# A nanobody against the molybdate-binding protein ModA

A loop proline, touched by two aromatic side chains of the starting nanobody, marked the modelled site on ModA, the molybdate-binding protein of Rhodobacter capsulatus.

Target sequence: GEVIAAVAANFTEPAKEIGALFTEKTGHTVTYAFGPSGQFYTQITQGAPFEVFLSADASRPKKAVEEGYAVPGSDFTYAVGKLVLWSADPARVDDKGAVLKTDLEHVAIADPKSAPYGAAAIEVMQKLGVYETLEPKLVTGKSISQAYEFAATGNAPVGFVAYSQVIGKEGGSSWMVPQDLYKPIKQDAVLLKTGAEDAAAKAYLDFLKTPEALEIIRKYGYVTE

Starting nanobody: EVQLVESGGGLVQPGGSLRLSCAASGFTVSDSLFIGWVRRAPGKGEELVAYINPEEGFTWYADSVKGRFTISADISKNTAYLQMNSLRVEDTAVYYCARKGGPKDGGKSRLYWGQGTLVTVSS

A model of the two together, with the target as the first chain:
Amino acid sequence: GEVIAAVAANFTEPAKEIGALFTEKTGHTVTYAFGPSGQFYTQITQGAPFEVFLSADASRPKKAVEEGYAVPGSDFTYAVGKLVLWSADPARVDDKGAVLKTDLEHVAIADPKSAPYGAAAIEVMQKLGVYETLEPKLVTGKSISQAYEFAATGNAPVGFVAYSQVIGKEGGSSWMVPQDLYKPIKQDAVLLKTGAEDAAAKAYLDFLKTPEALEIIRKYGYVTE
Amino acid sequence: EVQLVESGGGLVQPGGSLRLSCAASGFTVSDSLFIGWVRRAPGKGEELVAYINPEEGFTWYADSVKGRFTISADISKNTAYLQMNSLRVEDTAVYYCARKGGPKDGGKSRLYWGQGTLVTVSS
Repeated sequence: GEVIAAVAANFTEPAKEIGALFTEKTGHTVTYAFGPSGQFYTQITQGAPFEVFLSADASRPKKAVEEGYAVPGSDFTYAVGKLVLWSADPARVDDKGAVLKTDLEHVAIADPKSAPYGAAAIEVMQKLGVYETLEPKLVTGKSISQAYEFAATGNAPVGFVAYSQVIGKEGGSSWMVPQDLYKPIKQDAVLLKTGAEDAAAKAYLDFLKTPEALEIIRKYGYVTE
Repeated sequence: EVQLVESGGGLVQPGGSLRLSCAASGFTVSDSLFIGWVRRAPGKGEELVAYINPEEGFTWYADSVKGRFTISADISKNTAYLQMNSLRVEDTAVYYCARKGGPKDGGKSRLYWGQGTLVTVSS
């Protein structure tokens, strides 16, 4: 069978690896759409063909259930994300994020209205007392993928990105943002009504809970519950 | 029965353009819940690239192609199109037309696929 999955952009690489293993073990195929969770939610309310939704937050899957777009009781936390301040320049970001208190030209973030990692970045800057200074210098990507691209190509000297995007990369510098500076980024999955009678969609969500999938999720720097 | 035949693939340099066509038969394009394009790159899974809901007129694009690709449907020719501009090496893939049926599919919401058309972006 086939499943169409809307997947939060931060989870792009783990999803591809999990999907390959899922296909190998079950024979089902997964077609992915990657992007910001808020935009996916809007599209779901407009009749988008997605059968499963892997959000970067817990609230949108819950709302999808409450508003009748998702199967009741099918939502669960598949990963807890980590926020990182990152630069392509290996000398720019120290282990305390001191660069945020310097005269930065730009800071890349994902759009906080549609991307939970962007909202987390705002929370961090507010907690550190630097938001008022940095707000006019924010370069906002439509997704965490675009925020990463801004930092990677030098369009911004630093960016708040998902740890999964930079784990294992050579070069660059980063600060793992302490968890006490932002609310945990609980990422929930849900079975959408368009997939309610698709055995492949149910199998995919069940596969996310297996030890093999959890190992891949943890390999990319996520916490699993 | 339902058939989707893709055409318009080929070799193009980075920055170039291609227009893919998906000729549909066995259903009317306007009766689709969605019709769109999926791509498969070597060693990677399948990615939904763009879709259109012909009845409601809504479109969606993957972030990786947004601003560069445009999906459309021509009901009179029973054909969907993907205009691909500013092509990059990472757009290299086999592109499949995909359709999910609406109410006139006898209540079945099956996903139908074409045979694919190869797009290669290389300098």

All structures and binding effects described here were predicted by computation, and none was measured. Numbering is sequential along each chain rather than by an antibody scheme, and residues belong to the binder unless assigned to the target.

That proline, target Pro49, lay against Phe34 of CDR1 and Tyr51 of CDR2. Framework residues Glu46 and Leu48 paired their backbones with target Tyr32, while Trp60 rested on target Ala33, Phe40 and Gln43.

Round 1. Leu111 in CDR3, which lay against target Ile4, was changed to Asp. The variant ranked far lower and was dropped. It could not be placed reliably on the target, possibly because a carboxylate suited neither the hydrophobic contact nor the nearby target acids Glu2 and Glu51.

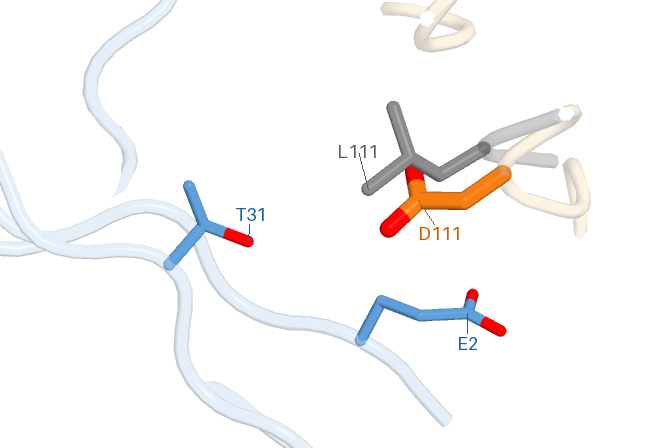
Leu111 to Asp near target Glu2 and Thr31, with the old binder laid onto the new pose, the old side chain gray, the new one orange and target residues blue. Here and below, any dashes link polar atoms that lie close in one sampled model; the text goes by what most predictions agree on, which may be fewer bonds.

Round 2. Phe58 to Lys in CDR2 came with Gly107 to Arg in CDR3. Phe58 had rested on target Gln46, and Gly107 had no lasting contact. The pair ranked slightly higher and became the current lead. Lys58 still met target Gln46, so that contact needed no ring, while Arg107 found no steady partner. Framework Lys66 newly touched target Lys142, but the gain could not be assigned to either substitution.

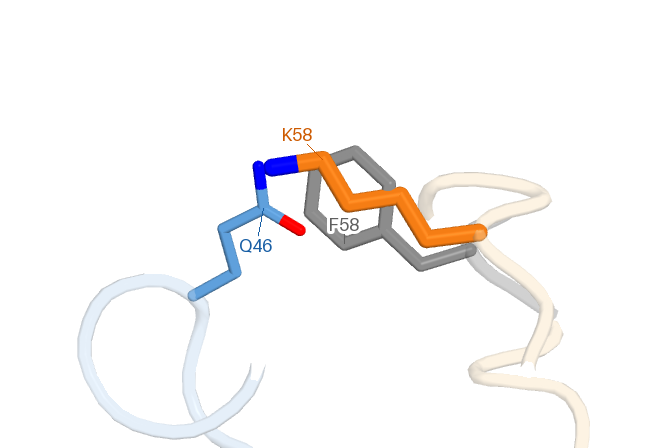
Phe58 to Lys beside target Gln46.

Round 3. Leu33 to Gln in CDR1 and Glu56 to Tyr in CDR2 accompanied Leu111 to Tyr. The first two positions had grazed target Gly47 and Gln46 respectively, and Leu111 had touched target Glu2 and Ile4. Predicted binding was about the same, and the lead stood. Tyr111 hydrogen-bonded to target Glu51 and the Pro49 backbone, and Tyr56 to the target Gln46 backbone. Contacts lost by Lys58 and Lys66 may have offset these bonds.

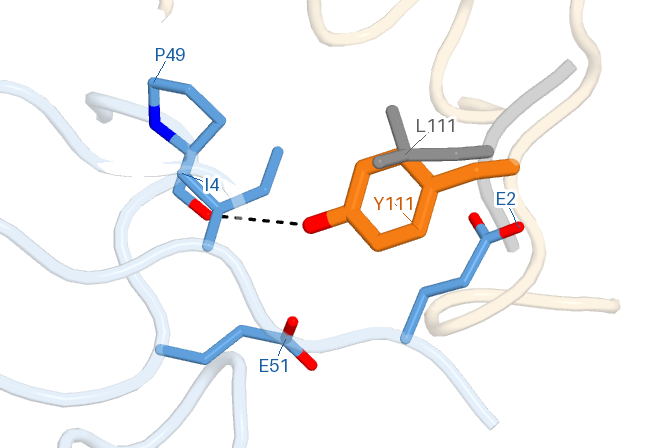
Leu111 to Tyr among target Glu2, Ile4, Pro49 and Glu51.

Round 4. Leu111, still against target Glu2 and Ile4, was changed to Ile. The ranking hardly moved, and Leu stayed. Ile111 kept the contact with target Ile4, suggesting that either branching pattern could serve there.

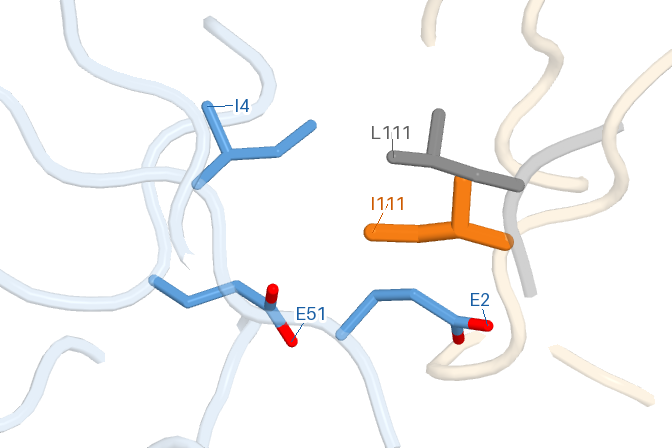
Leu111 to Ile with target Glu2, Ile4 and Glu51.

Round 5. Ser109 to Met altered a CDR3 position with no steady target partner. Expected affinity was essentially unchanged, and the substitution was not kept. Met109 likewise made no lasting contact, so its larger hydrophobic surface probably went unused.

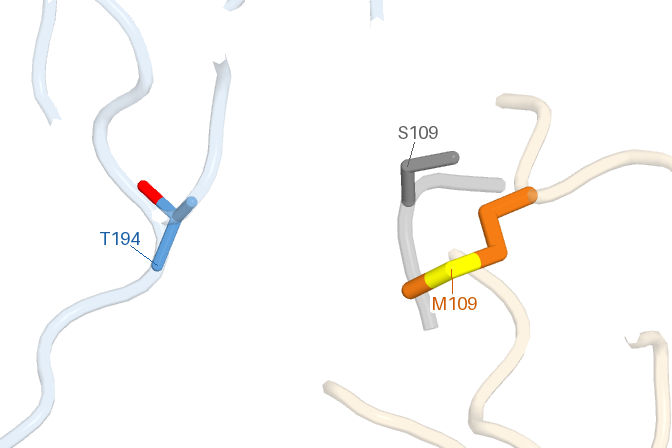
Ser109 to Met with target Thr194.

Round 6. Thr59 in CDR2, which brushed target Gln43, was changed to Leu. The variant ranked about level with the current lead, which was retained. Leu59 hydrogen-bonded to target Gln43 through its backbone, an interaction requiring no particular side chain, while Glu46 lost its backbone pairing with target Tyr32.

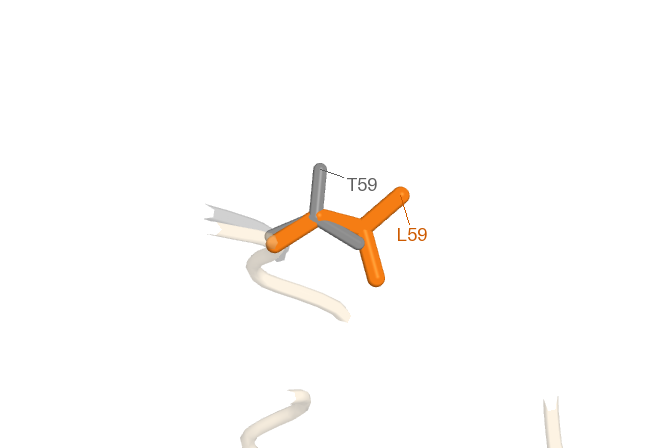
Thr59 to Leu, with no target residue near enough to draw.

Round 7. Leu33 to His was paired with Phe34 to Val. Leu33 had skimmed target Gly47, while Phe34 had covered target Ile4 and Pro49. The design was predicted to bind far more weakly and was discarded. No dependable pose emerged. Valine may have been too small to replace the ring, although His33 could also have contributed.

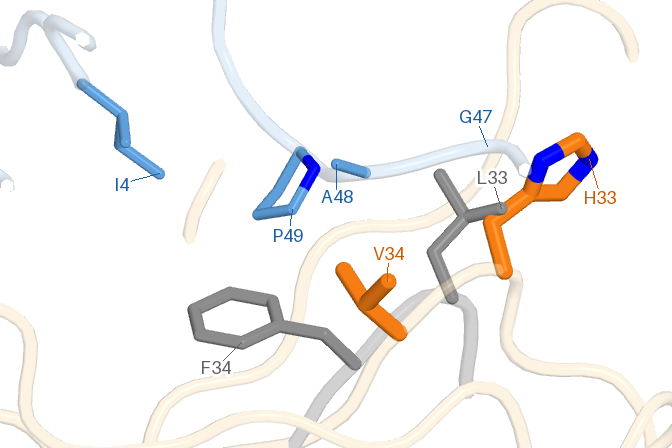
Phe34 to Val and Leu33 to His with target Ile4, Gly47, Ala48 and Pro49.

Round 8. Val29 to Ile in CDR1, Glu56 to Lys in CDR2 and Lys108 to Ser in CDR3 were tried together. Only Glu56 had reached the target, lightly, at Gln46. The modelled interface was about as good as before, and none was adopted. Lys56 merely grazed target Gln46 and Gly47, and the others made no steady contact, suggesting that all three were peripheral in this lead.

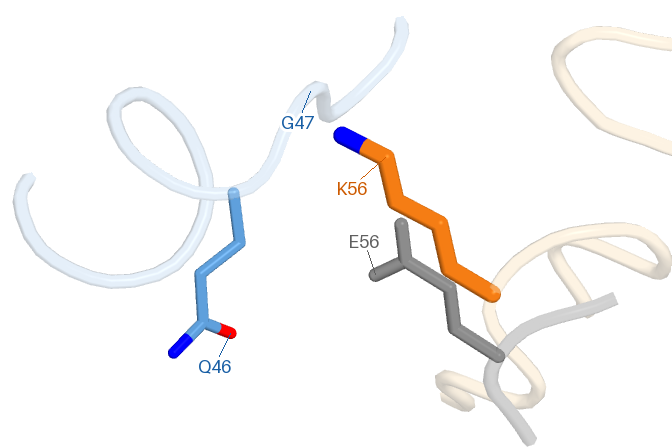
Glu56 to Lys near target Gln46 and Gly47.

Round 9. Glu56 to His and Lys58 to Glu replaced residues that had, respectively, brushed and leaned on target Gln46. The ranking held roughly steady, leaving the lead in place. His56 had no stable contact and Glu58 only skimmed target Gln46, so charge at this edge seemed to matter little.

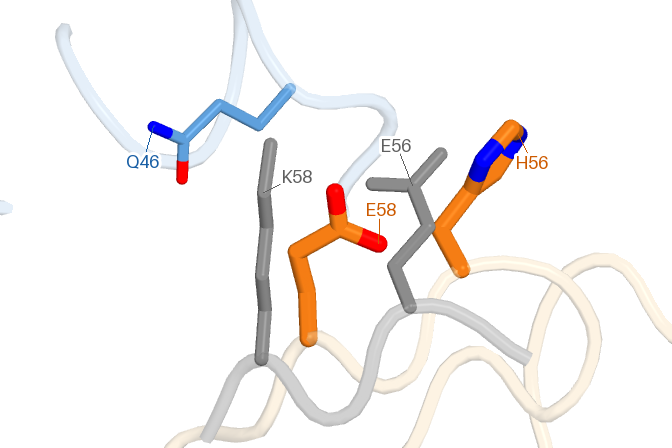
Lys58 to Glu and Glu56 to His beside target Gln46.

Round 10. Tyr51 to Thr came with Glu56 to Arg. Tyr51 had hydrogen-bonded to target Gln43 and lain across target Ala48, Pro49 and Phe50, whereas Glu56 had scarcely reached target Gln46. The pair was expected to reduce affinity sharply and was rejected. The binder had no well-defined placement. Since position 56 had tolerated Tyr, Lys and His, losing the Tyr51 side chain was the likelier cause.

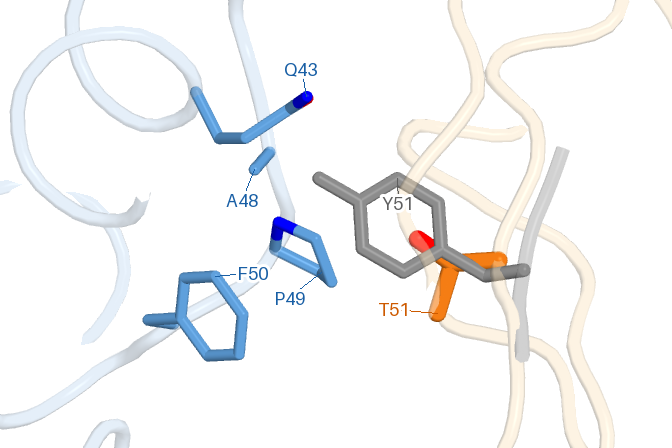
Tyr51 to Thr with target Gln43, Ala48, Pro49 and Phe50.

Round 11. Thr59, lightly touching target Gln43, and Leu111, against target Glu2 and Ile4, were both changed to His. Predicted binding stayed much the same, and neither was kept. His59 remained marginal, while His111 preserved both contacts and hydrogen-bonded to target Glu51. Packing lost at Leu48, Tyr51 and Trp60 may have cancelled any benefit.

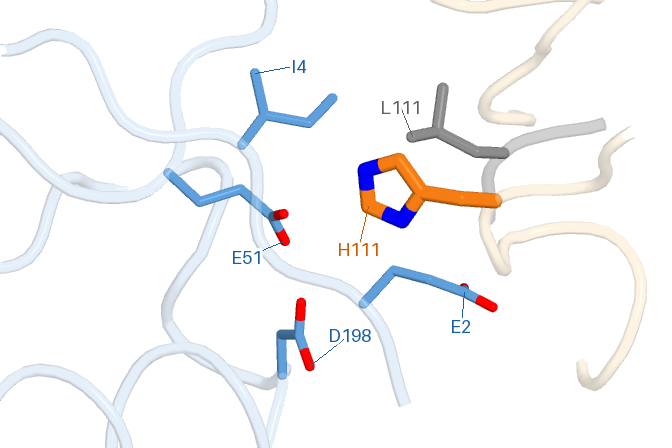
Leu111 to His among target Glu2, Ile4, Glu51 and Asp198.

Round 12. Leu33 to Tyr, Lys58 to Ile and Gly101 to Glu were combined. Leu33 had grazed target Gly47, Lys58 had rested on target Gln46, and Gly101 in CDR3 had no regular partner. The modelled interface improved, and all three entered the current lead. Tyr33 hydrogen-bonded to the target Gly47 backbone and met target Pro49, while framework Asp63 gained a backbone pairing with target Phe34. Ile58 made only glancing contacts and Glu101 none that lasted. Tyrosine's reach offered a plausible explanation, but its effect was not isolated.

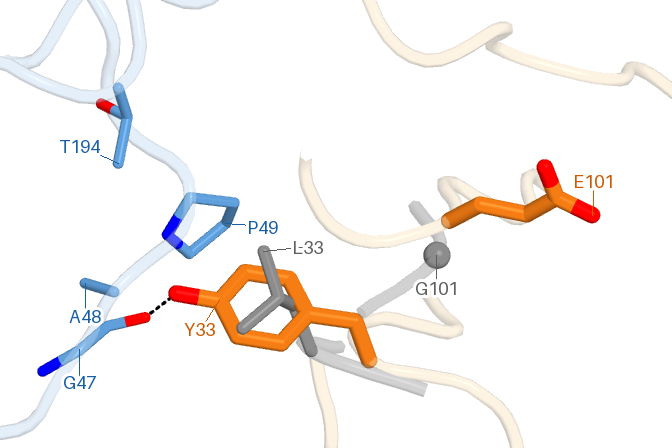
Leu33 to Tyr and Gly101 to Glu with target Gly47, Ala48, Pro49 and Thr194.

Round 13. Gly102 in CDR3, without a steady target contact, was changed to Arg. The design was predicted to bind more tightly and became the current lead. Arg102 had no steady partner either. Binder Phe34 gained contact with target Gly47 and Ala48, while Lys100 lost its salt bridge to target Glu51. These contacts did not clearly explain the gain.

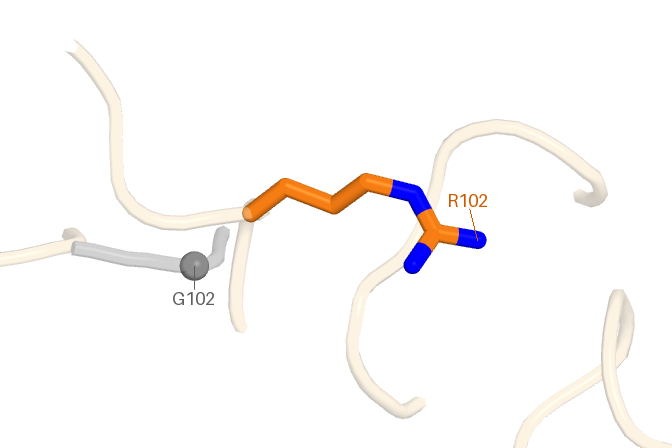
Gly102 to Arg, with no target residue near enough to draw.

Round 14. Ile58, now settled against target Gln46, was changed to Gln. The variant probably ranked lower, and Ile stayed. Gln58 kept that contact and added a hydrogen bond to target Gln43, but binder Phe34 came away from target Gly47 and Ala48. The new bond may not have repaid the lost packing.

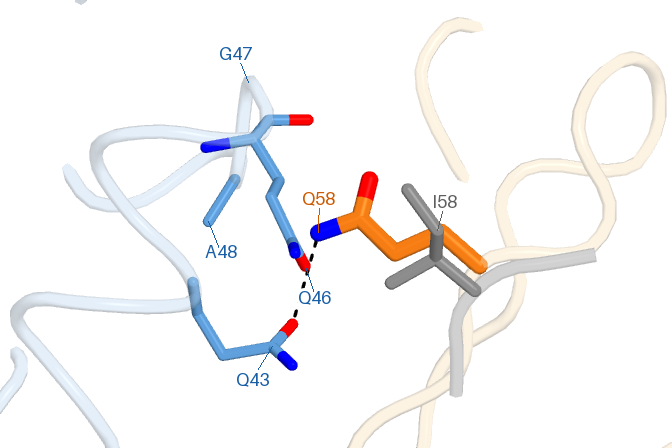
Ile58 to Gln with target Gln43, Gln46, Gly47 and Ala48.

Round 15. Asn53 to Asp in CDR2 joined Ile58 to Lys and Lys108 to Ser. Asn53 had no consistent contact, Ile58 touched target Gln46, and Lys108 by now formed a salt bridge with target Asp198. The combination ranked far lower and was set aside. No reliable pose was found. Losing the bridge or adding an acid at position 53 may have been responsible, but the cause stayed unresolved, since earlier designs had tolerated both Ser108 and Lys58.

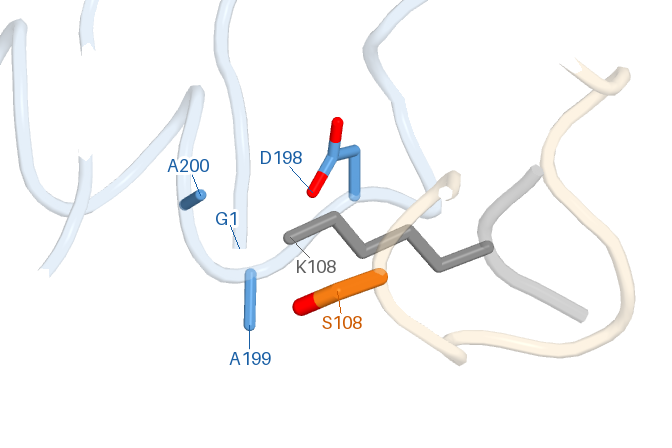
Lys108 to Ser near target Asp198, Ala199 and Ala200, with the old binder laid onto the new pose.

Round 16. Phe34 to Ile, Tyr51 to Met and Ile58 to Asn were made together. The two rings had covered target Gly47 through Phe50, and Ile58 had touched target Gln46. The modelled interface deteriorated greatly, and the lead was retained. Ile34 and Met51 still reached target Pro49, and Asn58 bonded to the target Gly47 backbone, but the binder shifted and lost framework contacts with target Thr31. The flat rings may have been needed to hold its orientation, though no single substitution could be blamed.

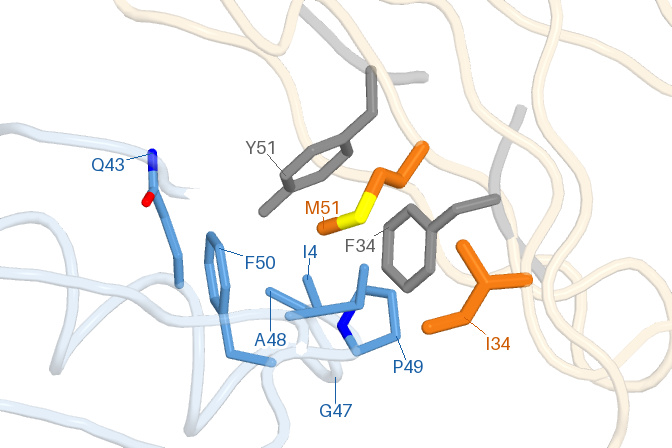
Tyr51 to Met and Phe34 to Ile with target Ile4, Gln43 and Gly47 through Phe50.

Round 17. Tyr33 to Asp and Glu55 to Lys, the latter in CDR2, accompanied Arg102 to Gly. Only Tyr33 had a steady contact, its hydrogen bond to the target Gly47 backbone. Expected affinity barely changed, and the lead stood. None of the new residues engaged the target consistently. Unless Lys55 compensated, this suggested that neither Tyr33 nor Arg102 was essential, despite the earlier gains.

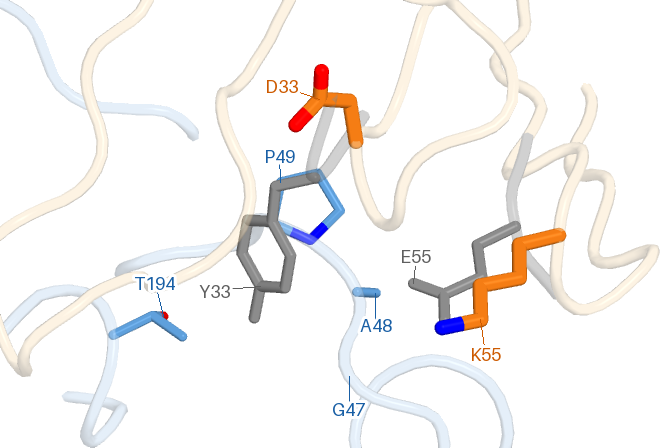
Tyr33 to Asp and Glu55 to Lys with target Gly47, Ala48, Pro49 and Thr194.

Round 18. Tyr51 to Phe removed the hydroxyl from a residue that hydrogen-bonded to target Gln43 and lay on target Pro49 and Phe50. The variant was predicted to bind far more weakly and was dropped. The pose moved, Phe51 kept only target Pro49, and Tyr33 and Phe34 lost their hold on target Gly47. The hydroxyl probably anchored the ring through its bond to the target's glutamine, a role that would also fit the results with Thr and Met.

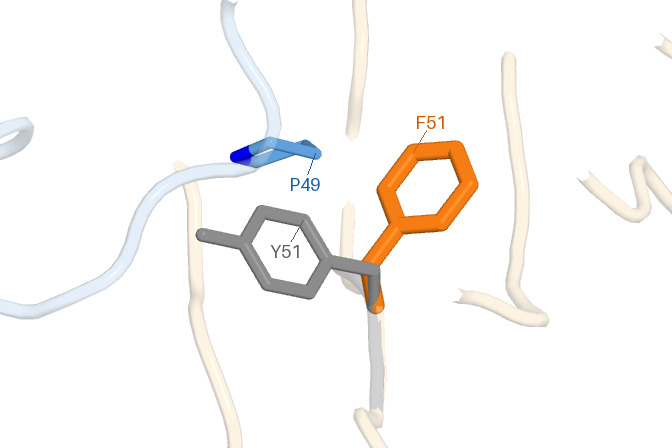
Tyr51 to Phe at target Pro49, with the old binder laid onto the new pose.

The best design was the lead from round 13, carrying Leu33 to Tyr, Phe58 to Ile, Gly101 to Glu, Gly102 to Arg and Gly107 to Arg. It ranked far higher than the start, and its interface was predicted with moderate confidence.

Final nanobody: EVQLVESGGGLVQPGGSLRLSCAASGFTVSDSYFIGWVRRAPGKGEELVAYINPEEGITWYADSVKGRFTISADISKNTAYLQMNSLRVEDTAVYYCARKERPKDGRKSRLYWGQGTLVTVSS

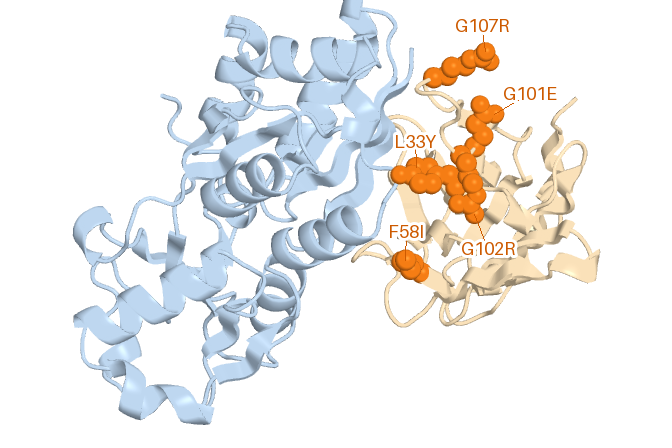
The final complex, with the target pale blue, the binder pale orange and side chains that differ from the start as orange spheres.

The predictions most clearly favored tyrosine at position 51, with its ring on target Pro49 and Phe50 and a hydrogen bond to target Gln43. They also favored keeping the aromatic Phe34 on the same target loop, although it was never changed alone. Val38, Glu46, Leu48 and Asp63 lined the target strand from Thr31 to Gly35, and Trp60 bridged that strand and the neighboring helix. Their value was inferred from contacts only, since none was substituted.

Position 111 accepted Leu, Ile, Tyr or His, and position 58 took varied side chains, with Ile probably preferable to Gln. Tyr33 and Arg102 arrived with predicted gains but appeared replaceable. The predictions favored avoiding Asp at 111, any loss of the Tyr51 hydroxyl and, less certainly, smaller aliphatic residues at 34 or removal of Lys108 once it paired with target Asp198. Extra hydrogen bonds at the rim did not reliably raise predicted affinity when existing packing was lost.